# Mutations in a minibinder against a Secundilactobacillus acetyltransferase

Target, [ribosomal protein bS18]-alanine N-acetyltransferase from Secundilactobacillus: MAAELTFQLLTVEEKRQNQLPKQIYQIADAAYPAGSPWKVQAFRSELNRPDSQYLVARQGKQLVGFLAATQVLDQVDITNVAVLPNVQRQHVGTQLFQTWFATLEQGNQVFLEVRQSNQKAIGLYQSLGFARIGERKNYYRDPEEDAILMMKQV

Starting binder, 89 residues: SLLERLRNGLFLNDEEYREIQELREEHIIKKTKEGLKELDSIKDPKEFAKLVEKLSIALSVMKKMSNRKELYKKFKKLLEKKVKEAEQQ

The predicted pose of the binder on its target:
Amino acid sequence: MAAELTFQLLTVEEKRQNQLPKQIYQIADAAYPAGSPWKVQAFRSELNRPDSQYLVARQGKQLVGFLAATQVLDQVDITNVAVLPNVQRQHVGTQLFQTWFATLEQGNQVFLEVRQSNQKAIGLYQSLGFARIGERKNYYRDPEEDAILMMKQV
Amino acid sequence: SLLERLRNGLFLNDEEYREIQELREEHIIKKTKEGLKELDSIKDPKEFAKLVEKLSIALSVMKKMSNRKELYKKFKKLLEKKVKEAEQQ
């Protein structure tokens, strides 16, 4: 039997564990085509922010995905979402978002940026209730690309 | 307002995106001020503590906003005062 998928919003104490930034980096590095957008220390810095939220997906004891955001009152910004390729067919990305939305209060506004070319991600976000609200020119590097700004009202 | 344009489906160019960031900061300041007033009305200690925690996070973000140092100090002192008053009751 395959190990069960579990989802957990990390506590402040859990976010501060020494090994966690490297584990998060490894998921992002494996999930993004160009590798992780952030170095390990950037993830460590975000994990230490009092406004950060990390929802993790595990298969058994193994971290297989995460959703990272910052929240200040009713303003929420998704910073990174990554799922290991070997579990992507199990809809882990959708379950990360749905589990995370259940932790948010009605009226929260959730923002994200996504590469203009990433039509699969844009399609997923639209199915989750995000709407395209604008763009940022040359926001991304390697290659240079515009970002699409999307927003969901919870 | 910019929020009304977003609700009507208008796209934002780069200048309008910068305006969103400013409006989101003003929104956070407004909600923090409202939250500080709401503390006066909360009788449940658990709900009071929850709002204090949310306001403390908002203040940590306000501390980093450009040209908002005096406002941050004012709101921080007000939060500390309201917490002390609640502990004395």

The target site spans strand residues, including Val72, Gln75, Asp77, Phe111 and Arg132 to Arg136, and loop residues such as Asp51, Leu73 and Asp74. The binder meets it mainly with helices 2 and 3. All structures and binding effects here are computed and still need experimental testing. Each design is compared with the baseline, the best sequence up to that point.

## p.Tyr17Arg/p.Ile57Thr

With p.Tyr17Arg/p.Ile57Thr, predicted affinity falls sharply. In the baseline, Tyr17 on helix 2 hydrogen-bonds to target Glu113 and Arg136 and rests against Arg136 and Leu149, while Ile57 on helix 3 meets target Asp51. The mutant has no reliable pose. An arginine facing Arg136 could be repelled, though threonine also removes nonpolar surface.

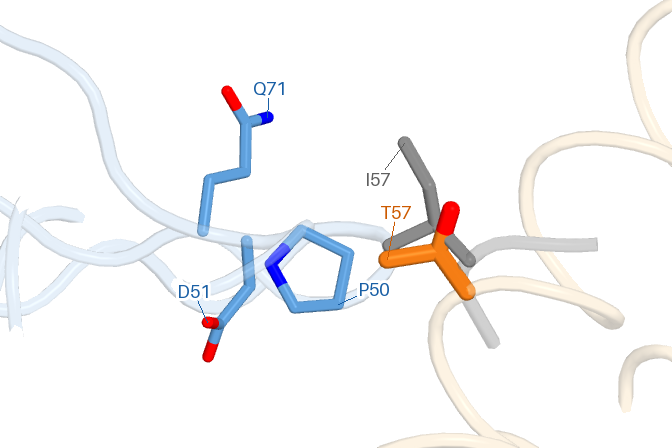
Binder p.Ile57Thr near target Pro50, Asp51 and Gln71, with the old side chain gray, the new one orange and target residues blue. The close-ups each come from a single predicted structure, whose polar contacts are dashed; the text counts only contacts that most of the models share.

## p.Leu6Thr/p.Arg24Leu

The p.Leu6Thr/p.Arg24Leu design ranks far lower. Arg24 on helix 2 forms a salt bridge with target Asp77, hydrogen-bonds to Gln75 and lies against Phe111. Leucine, shorter and uncharged, only grazes Gln75. On helix 1, Thr6 loses Leu6's contact with target Ile133, so both mutations may contribute.

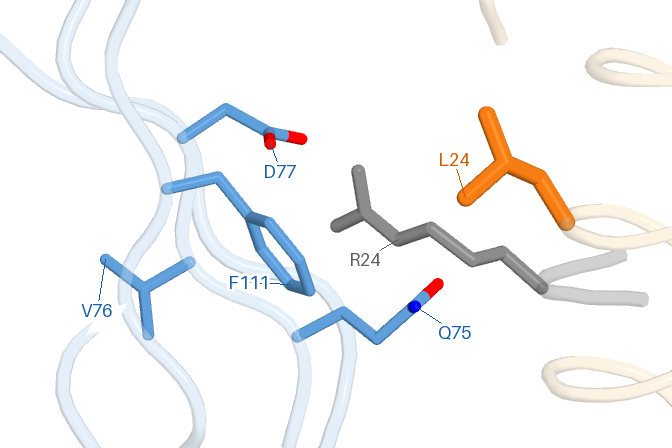
Binder p.Arg24Leu with target Gln75, Val76, Asp77 and Phe111.

## p.Lys31Gln/p.Ile57Val

Predicted affinity is essentially unchanged by p.Lys31Gln/p.Ile57Val, and the baseline stays. Gln31 on helix 2 brushes target Leu73 and Asp74, as lysine does. Val57 keeps the contact with target Asp51 and adds Pro50, while binder Phe11 picks up target Gly134. A smaller branched hydrophobe appears tolerable at position 57.

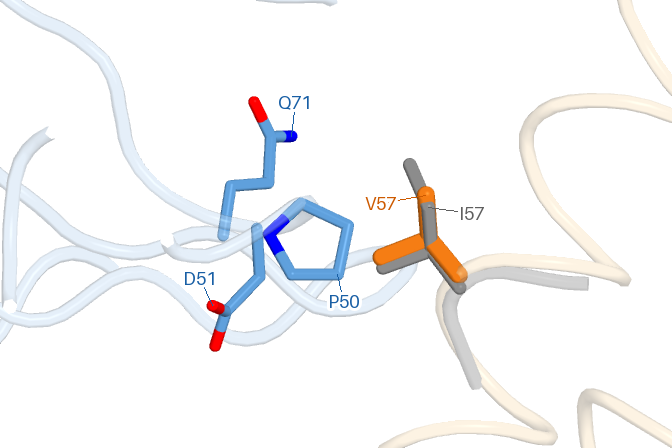
Binder p.Ile57Val beside target Pro50, Asp51 and Gln71.

## p.Arg24Asp/p.Ile28Tyr

Combining p.Arg24Asp/p.Ile28Tyr is predicted to impair binding severely. No dependable pose emerges. Aspartate replaces the partner of target Asp77 with a like charge, and tyrosine brings a bulky ring where Ile28, a turn further along helix 2, fits against target Val72. Either could disrupt the interface.

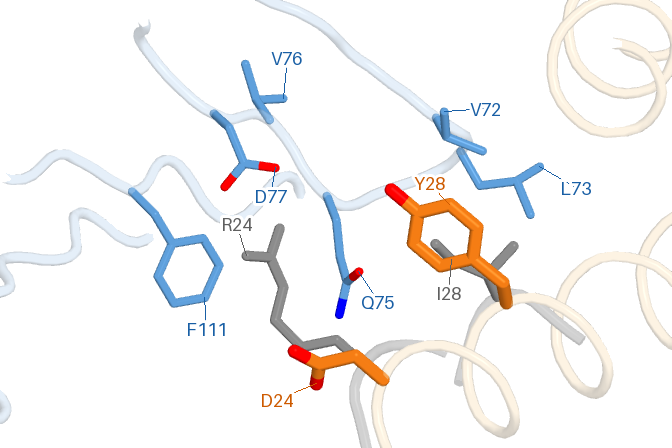
Binder p.Ile28Tyr and p.Arg24Asp with target Val72, Leu73, Gln75, Asp77 and Phe111.

## p.Arg24Lys/p.Val61Ile

The p.Arg24Lys/p.Val61Ile design is predicted to bind much more weakly. Lys24 retains the salt bridge to target Asp77 and the Phe111 contact but loses the Gln75 hydrogen bond. Binder Tyr17 also loses its bond to target Glu113. Ile61 on helix 3 meets target Val72, as valine does. Arginine's branched tip may matter beyond its charge, although isoleucine's added bulk cannot be excluded.

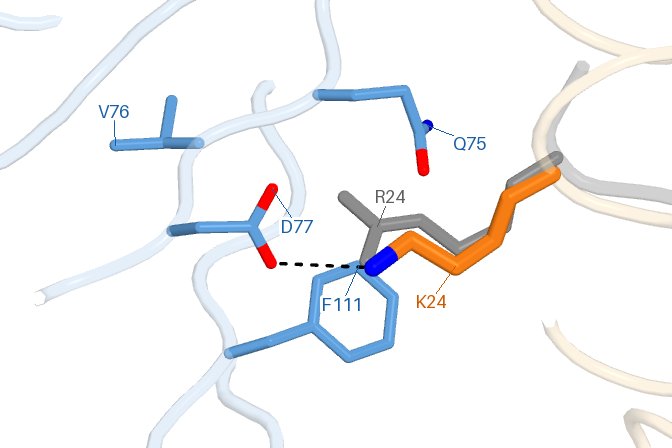
Binder p.Arg24Lys facing target Gln75, Val76, Asp77 and Phe111.

## p.Thr32Ile/p.Lys54Arg

With p.Thr32Ile/p.Lys54Arg, predicted affinity rises, and this design becomes the baseline. Position 32 on helix 2 skims target Leu73 before and after, and position 54 on helix 3 keeps its salt bridge to target Glu105. Isoleucine may suit a leucine neighbor better than threonine does, but the unchanged contacts do not explain the gain.

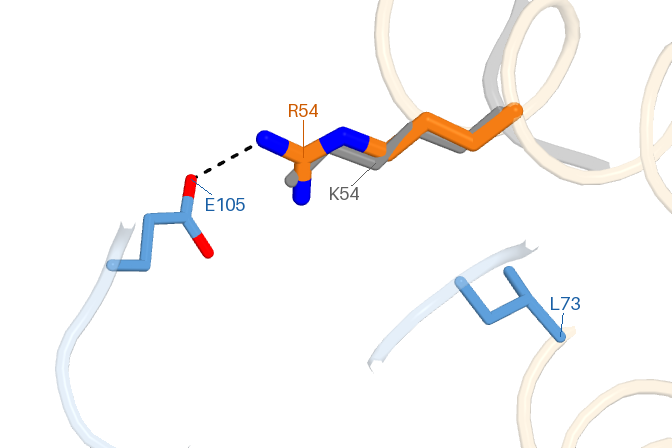
Binder p.Lys54Arg with target Leu73 and Glu105.

## p.Leu3Tyr/p.Leu6Tyr/p.Leu12Tyr/p.Arg24Gln

Predicted affinity is far lower for p.Leu3Tyr/p.Leu6Tyr/p.Leu12Tyr/p.Arg24Gln. The pose shifts, and the tyrosines in helix 1 and the following loop find little purchase. Tyr3 grazes target Phe111 instead of Gln109, Tyr6 leaves Ile133, and Tyr12 trades light contact with target Ile133 to Glu135 for Tyr139.

Neutral Gln24 only brushes target Gln75 and Asp77, a likely source of the loss. Binder His27 and Ile28 stop resting against target Asp74 and Gln75, respectively, although Val61 gains Asp51.

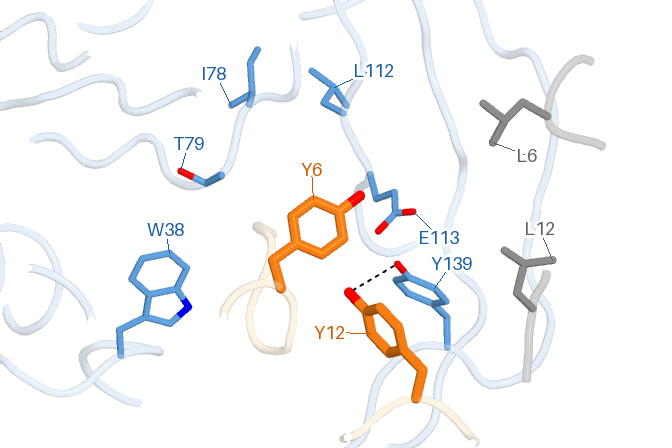
Binder p.Leu12Tyr and p.Leu6Tyr near target Trp38, Glu113 and Tyr139, with the old binder overlaid on the new pose.

## p.Phe11Trp/p.Asp14Glu

The p.Phe11Trp/p.Asp14Glu design ranks lower. Phe11 on helix 1 lies against target Arg132, whereas the larger tryptophan meets Lys137 in a shifted pose. Glu14 on helix 2 loses aspartate's faint contact with that lysine. The bigger ring may displace the binder, but its effect is not isolated.

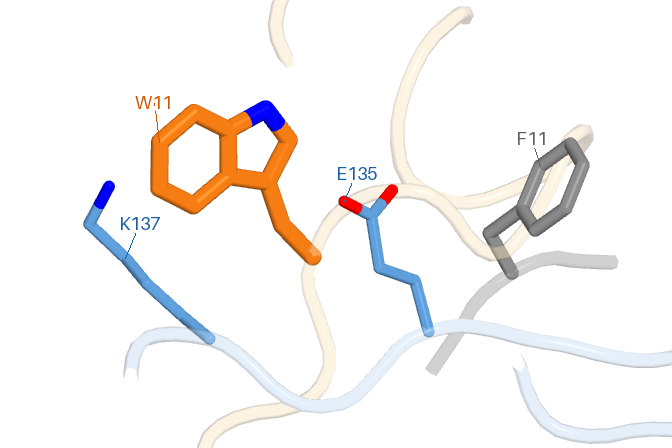
Binder p.Phe11Trp near target Glu135 and Lys137, with the old binder superposed on the new pose.

## p.Leu12Asp/p.Asp14Glu/p.Glu25Gln/p.Leu78Ile

Together, p.Leu12Asp/p.Asp14Glu/p.Glu25Gln/p.Leu78Ile are predicted to improve binding, and all carry forward. Asp12 gives up leucine's light contact with target Ile133 to Glu135, and Glu14 stays marginally in touch with target Lys137. Positions 25 (helix 2) and 78 (helix 4) have no consistent target contact before or after.

The gain may be indirect, since binder Leu2, Leu3 and Leu6 now settle against target Gln109, Met151 and Phe111, respectively. Glu14's presence here also points toward tryptophan as the liability in the previous design.

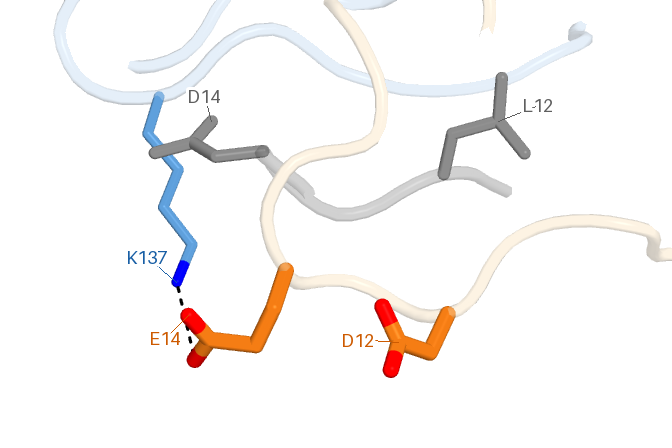
Binder p.Leu12Asp and p.Asp14Glu near target Lys137, with the old binder overlaid on the new pose.

## p.Lys31Ser/p.Ala58Trp

For p.Lys31Ser/p.Ala58Trp, predicted affinity falls steeply. In this baseline Lys31 lies along target Asp74, and Ala58 on helix 3 sits against target Leu73. The mutant cannot be placed with confidence. Tryptophan probably overfills a space suited to a methyl group, while serine lacks lysine's reach and charge.

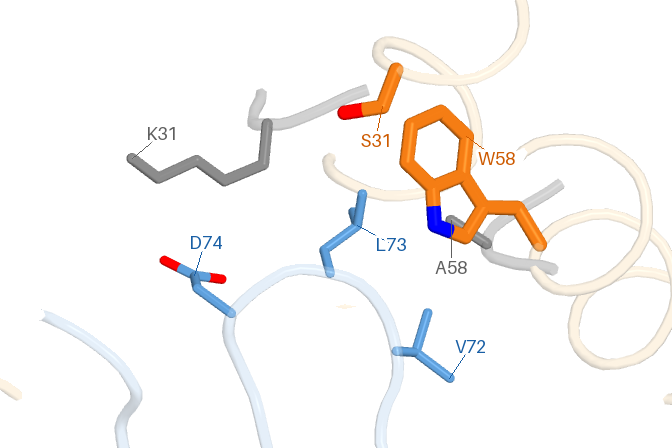
Binder p.Ala58Trp and p.Lys31Ser beside target Val72, Leu73 and Asp74.

## p.Arg7Leu/p.Ile28Leu

The p.Arg7Leu/p.Ile28Leu design is predicted to bind more tightly and becomes the baseline. Ile28 contacts target Val72 and Gln75, whereas leucine meets Val72 and Leu73, a more nonpolar pairing that may explain the gain. Binder Arg24 adds a backbone hydrogen bond with target Gln75.

On helix 1, Leu7 drops arginine's faint contacts with target Ala131 and Ile133. Binder Leu6 leaves target Phe111, and binder Glu16 and His27 lose hydrogen bonds to the target's Glu135 backbone and Gln75, respectively, which suggests these interactions are dispensable.

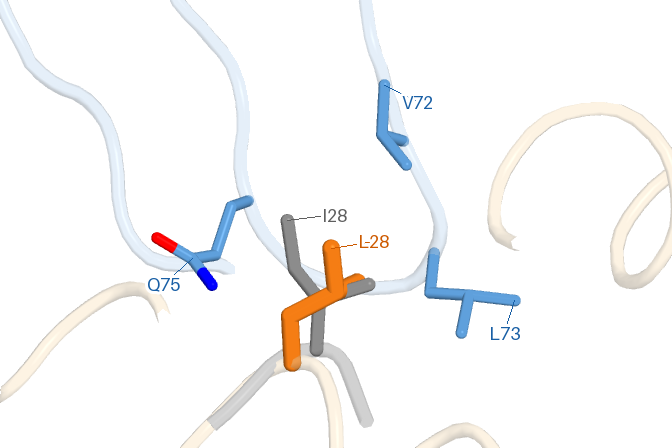
Binder p.Ile28Leu with target Val72, Leu73 and Gln75.

## p.Tyr17Phe/p.Ile20Thr/p.Leu28Arg/p.Ile57Leu

With p.Tyr17Phe/p.Ile20Thr/p.Leu28Arg/p.Ile57Leu, the design ranks much lower. Phe17 still rests against target Arg136 and Leu149 but, lacking the hydroxyl, loses the hydrogen bond to Arg136. Thr20 on helix 2 gives up isoleucine's contact with target Ile133. Arg28 abandons target Val72 and Leu73 for a hydrogen bond to Gln75 and a salt bridge with Asp77, both already partners of binder Arg24.

Leu57 adds target Pro50 to Asp51. Binder Leu6 regains target Phe111, and Phe11 replaces Glu16 against target Gly134. The new contacts apparently cannot offset the lost hydroxyl and nonpolar packing.

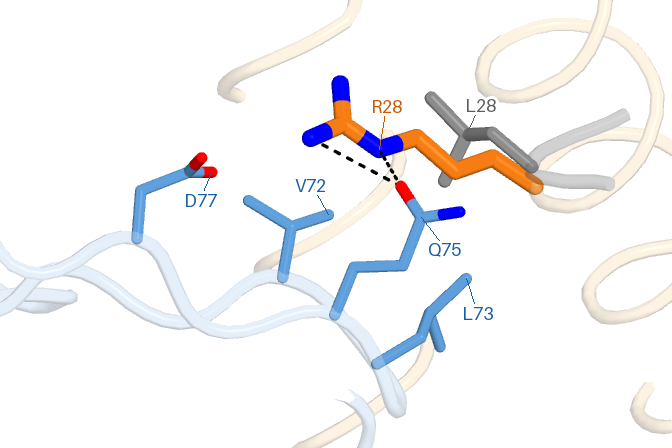
Binder p.Leu28Arg among target Val72, Leu73, Gln75 and Asp77.

## p.Glu14Phe/p.Arg24Asp

Predicted affinity is much lower with p.Glu14Phe/p.Arg24Asp. No convincing pose remains. Glu14 only skims target Lys137, whereas Arg24 engages target Gln75, Asp77 and Phe111. Charge reversal beside Asp77 is the likelier cause, consistent with the earlier Asp24 design.

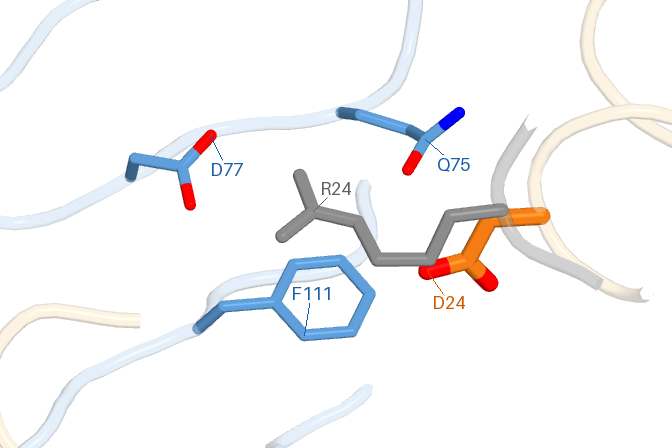
Binder p.Arg24Asp near target Gln75, Asp77 and Phe111, with the variant superposed on the earlier pose.

## p.Glu14Ser/p.Tyr17Lys/p.Arg24Met/p.Ile32Glu

The set p.Glu14Ser/p.Tyr17Lys/p.Arg24Met/p.Ile32Glu is predicted to impair binding greatly. Its pose is uncertain, so explanations rest on the baseline contacts. Met24 cannot form a salt bridge with target Asp77, and Lys17 would bring positive charge toward target Arg136. Ser14 and Glu32 alter only marginal contacts, with target Lys137 and Leu73, and probably matter less.

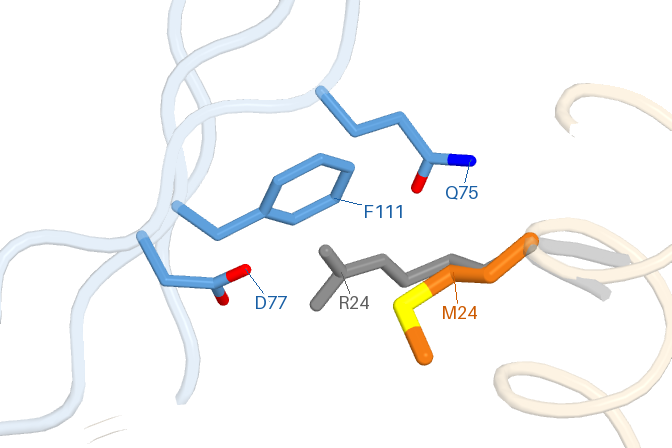
Binder p.Arg24Met near target Gln75, Asp77 and Phe111, with the variant overlaid on the earlier pose.

## p.Tyr17Glu/p.Val61Phe

The p.Tyr17Glu/p.Val61Phe design is predicted to bind more weakly. Glu17 forms a salt bridge with target Arg136 and still lies against it, but loses Leu149. Phe61 keeps target Val72 and adds Asp51, while binder Ile20 loses target Ile133. Complementary charge may only partly replace the tyrosine ring, though the bulkier Phe61 could also contribute.

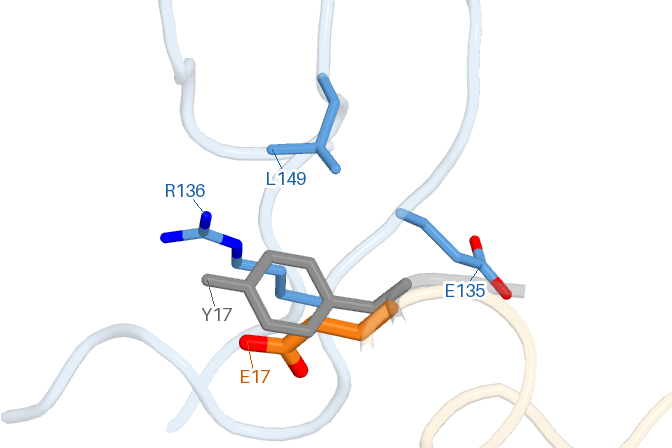
Binder p.Tyr17Glu with target Glu135, Arg136 and Leu149.

## The resulting binder and the target's preferences

The best design carries p.Arg7Leu/p.Leu12Asp/p.Asp14Glu/p.Glu25Gln/p.Ile28Leu/p.Thr32Ile/p.Lys54Arg/p.Leu78Ile. It ranks far higher than the starting binder, and its predicted interface is confident.

Final sequence: SLLERLLNGLFDNEEEYREIQELRQEHLIKKIKEGLKELDSIKDPKEFAKLVERLSIALSVMKKMSNRKELYKKFKKILEKKVKEAEQQ

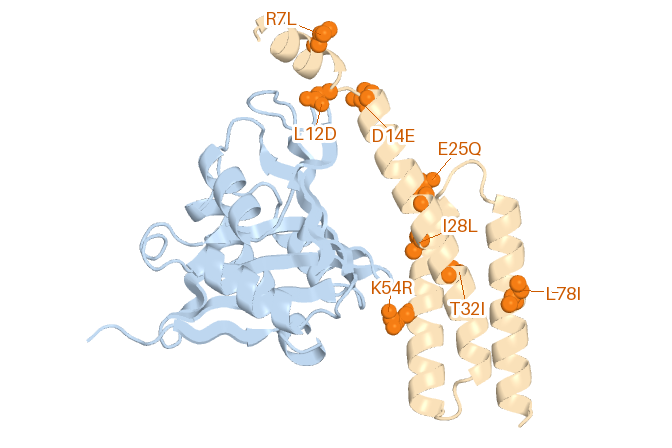
The final complex, with the target pale blue, the binder pale orange and side chains that differ from the start shown as orange spheres.

Because mutations always came in groups, preferences at single positions are inferences. The predictions most strongly favor binder Arg24, whose length, charge and hydrogen-bond donors suit target Gln75, Asp77 and Phe111. Every design replacing it, even with lysine, ranks far lower. They also favor binder Tyr17, which offers both a ring and a hydrogen bond at the patch formed by target Arg136 and Leu149.

Around target Val72 and Leu73, the predictions favor compact nonpolar side chains: binder Leu28, Ala58 and Val61. Binder Ile20 covers target Ile133, isoleucine or valine at 57 suits the loop around target Asp51, and binder His27 and Lys31 meet target Asp74.

The predictions disfavor acidic or neutral replacements at binder position 24, positive charge at 17 or 28, and larger aromatic side chains at 11, 28, 58 or 61. The favored designs preserve Arg24 and Tyr17 and refine the packing and periphery around them.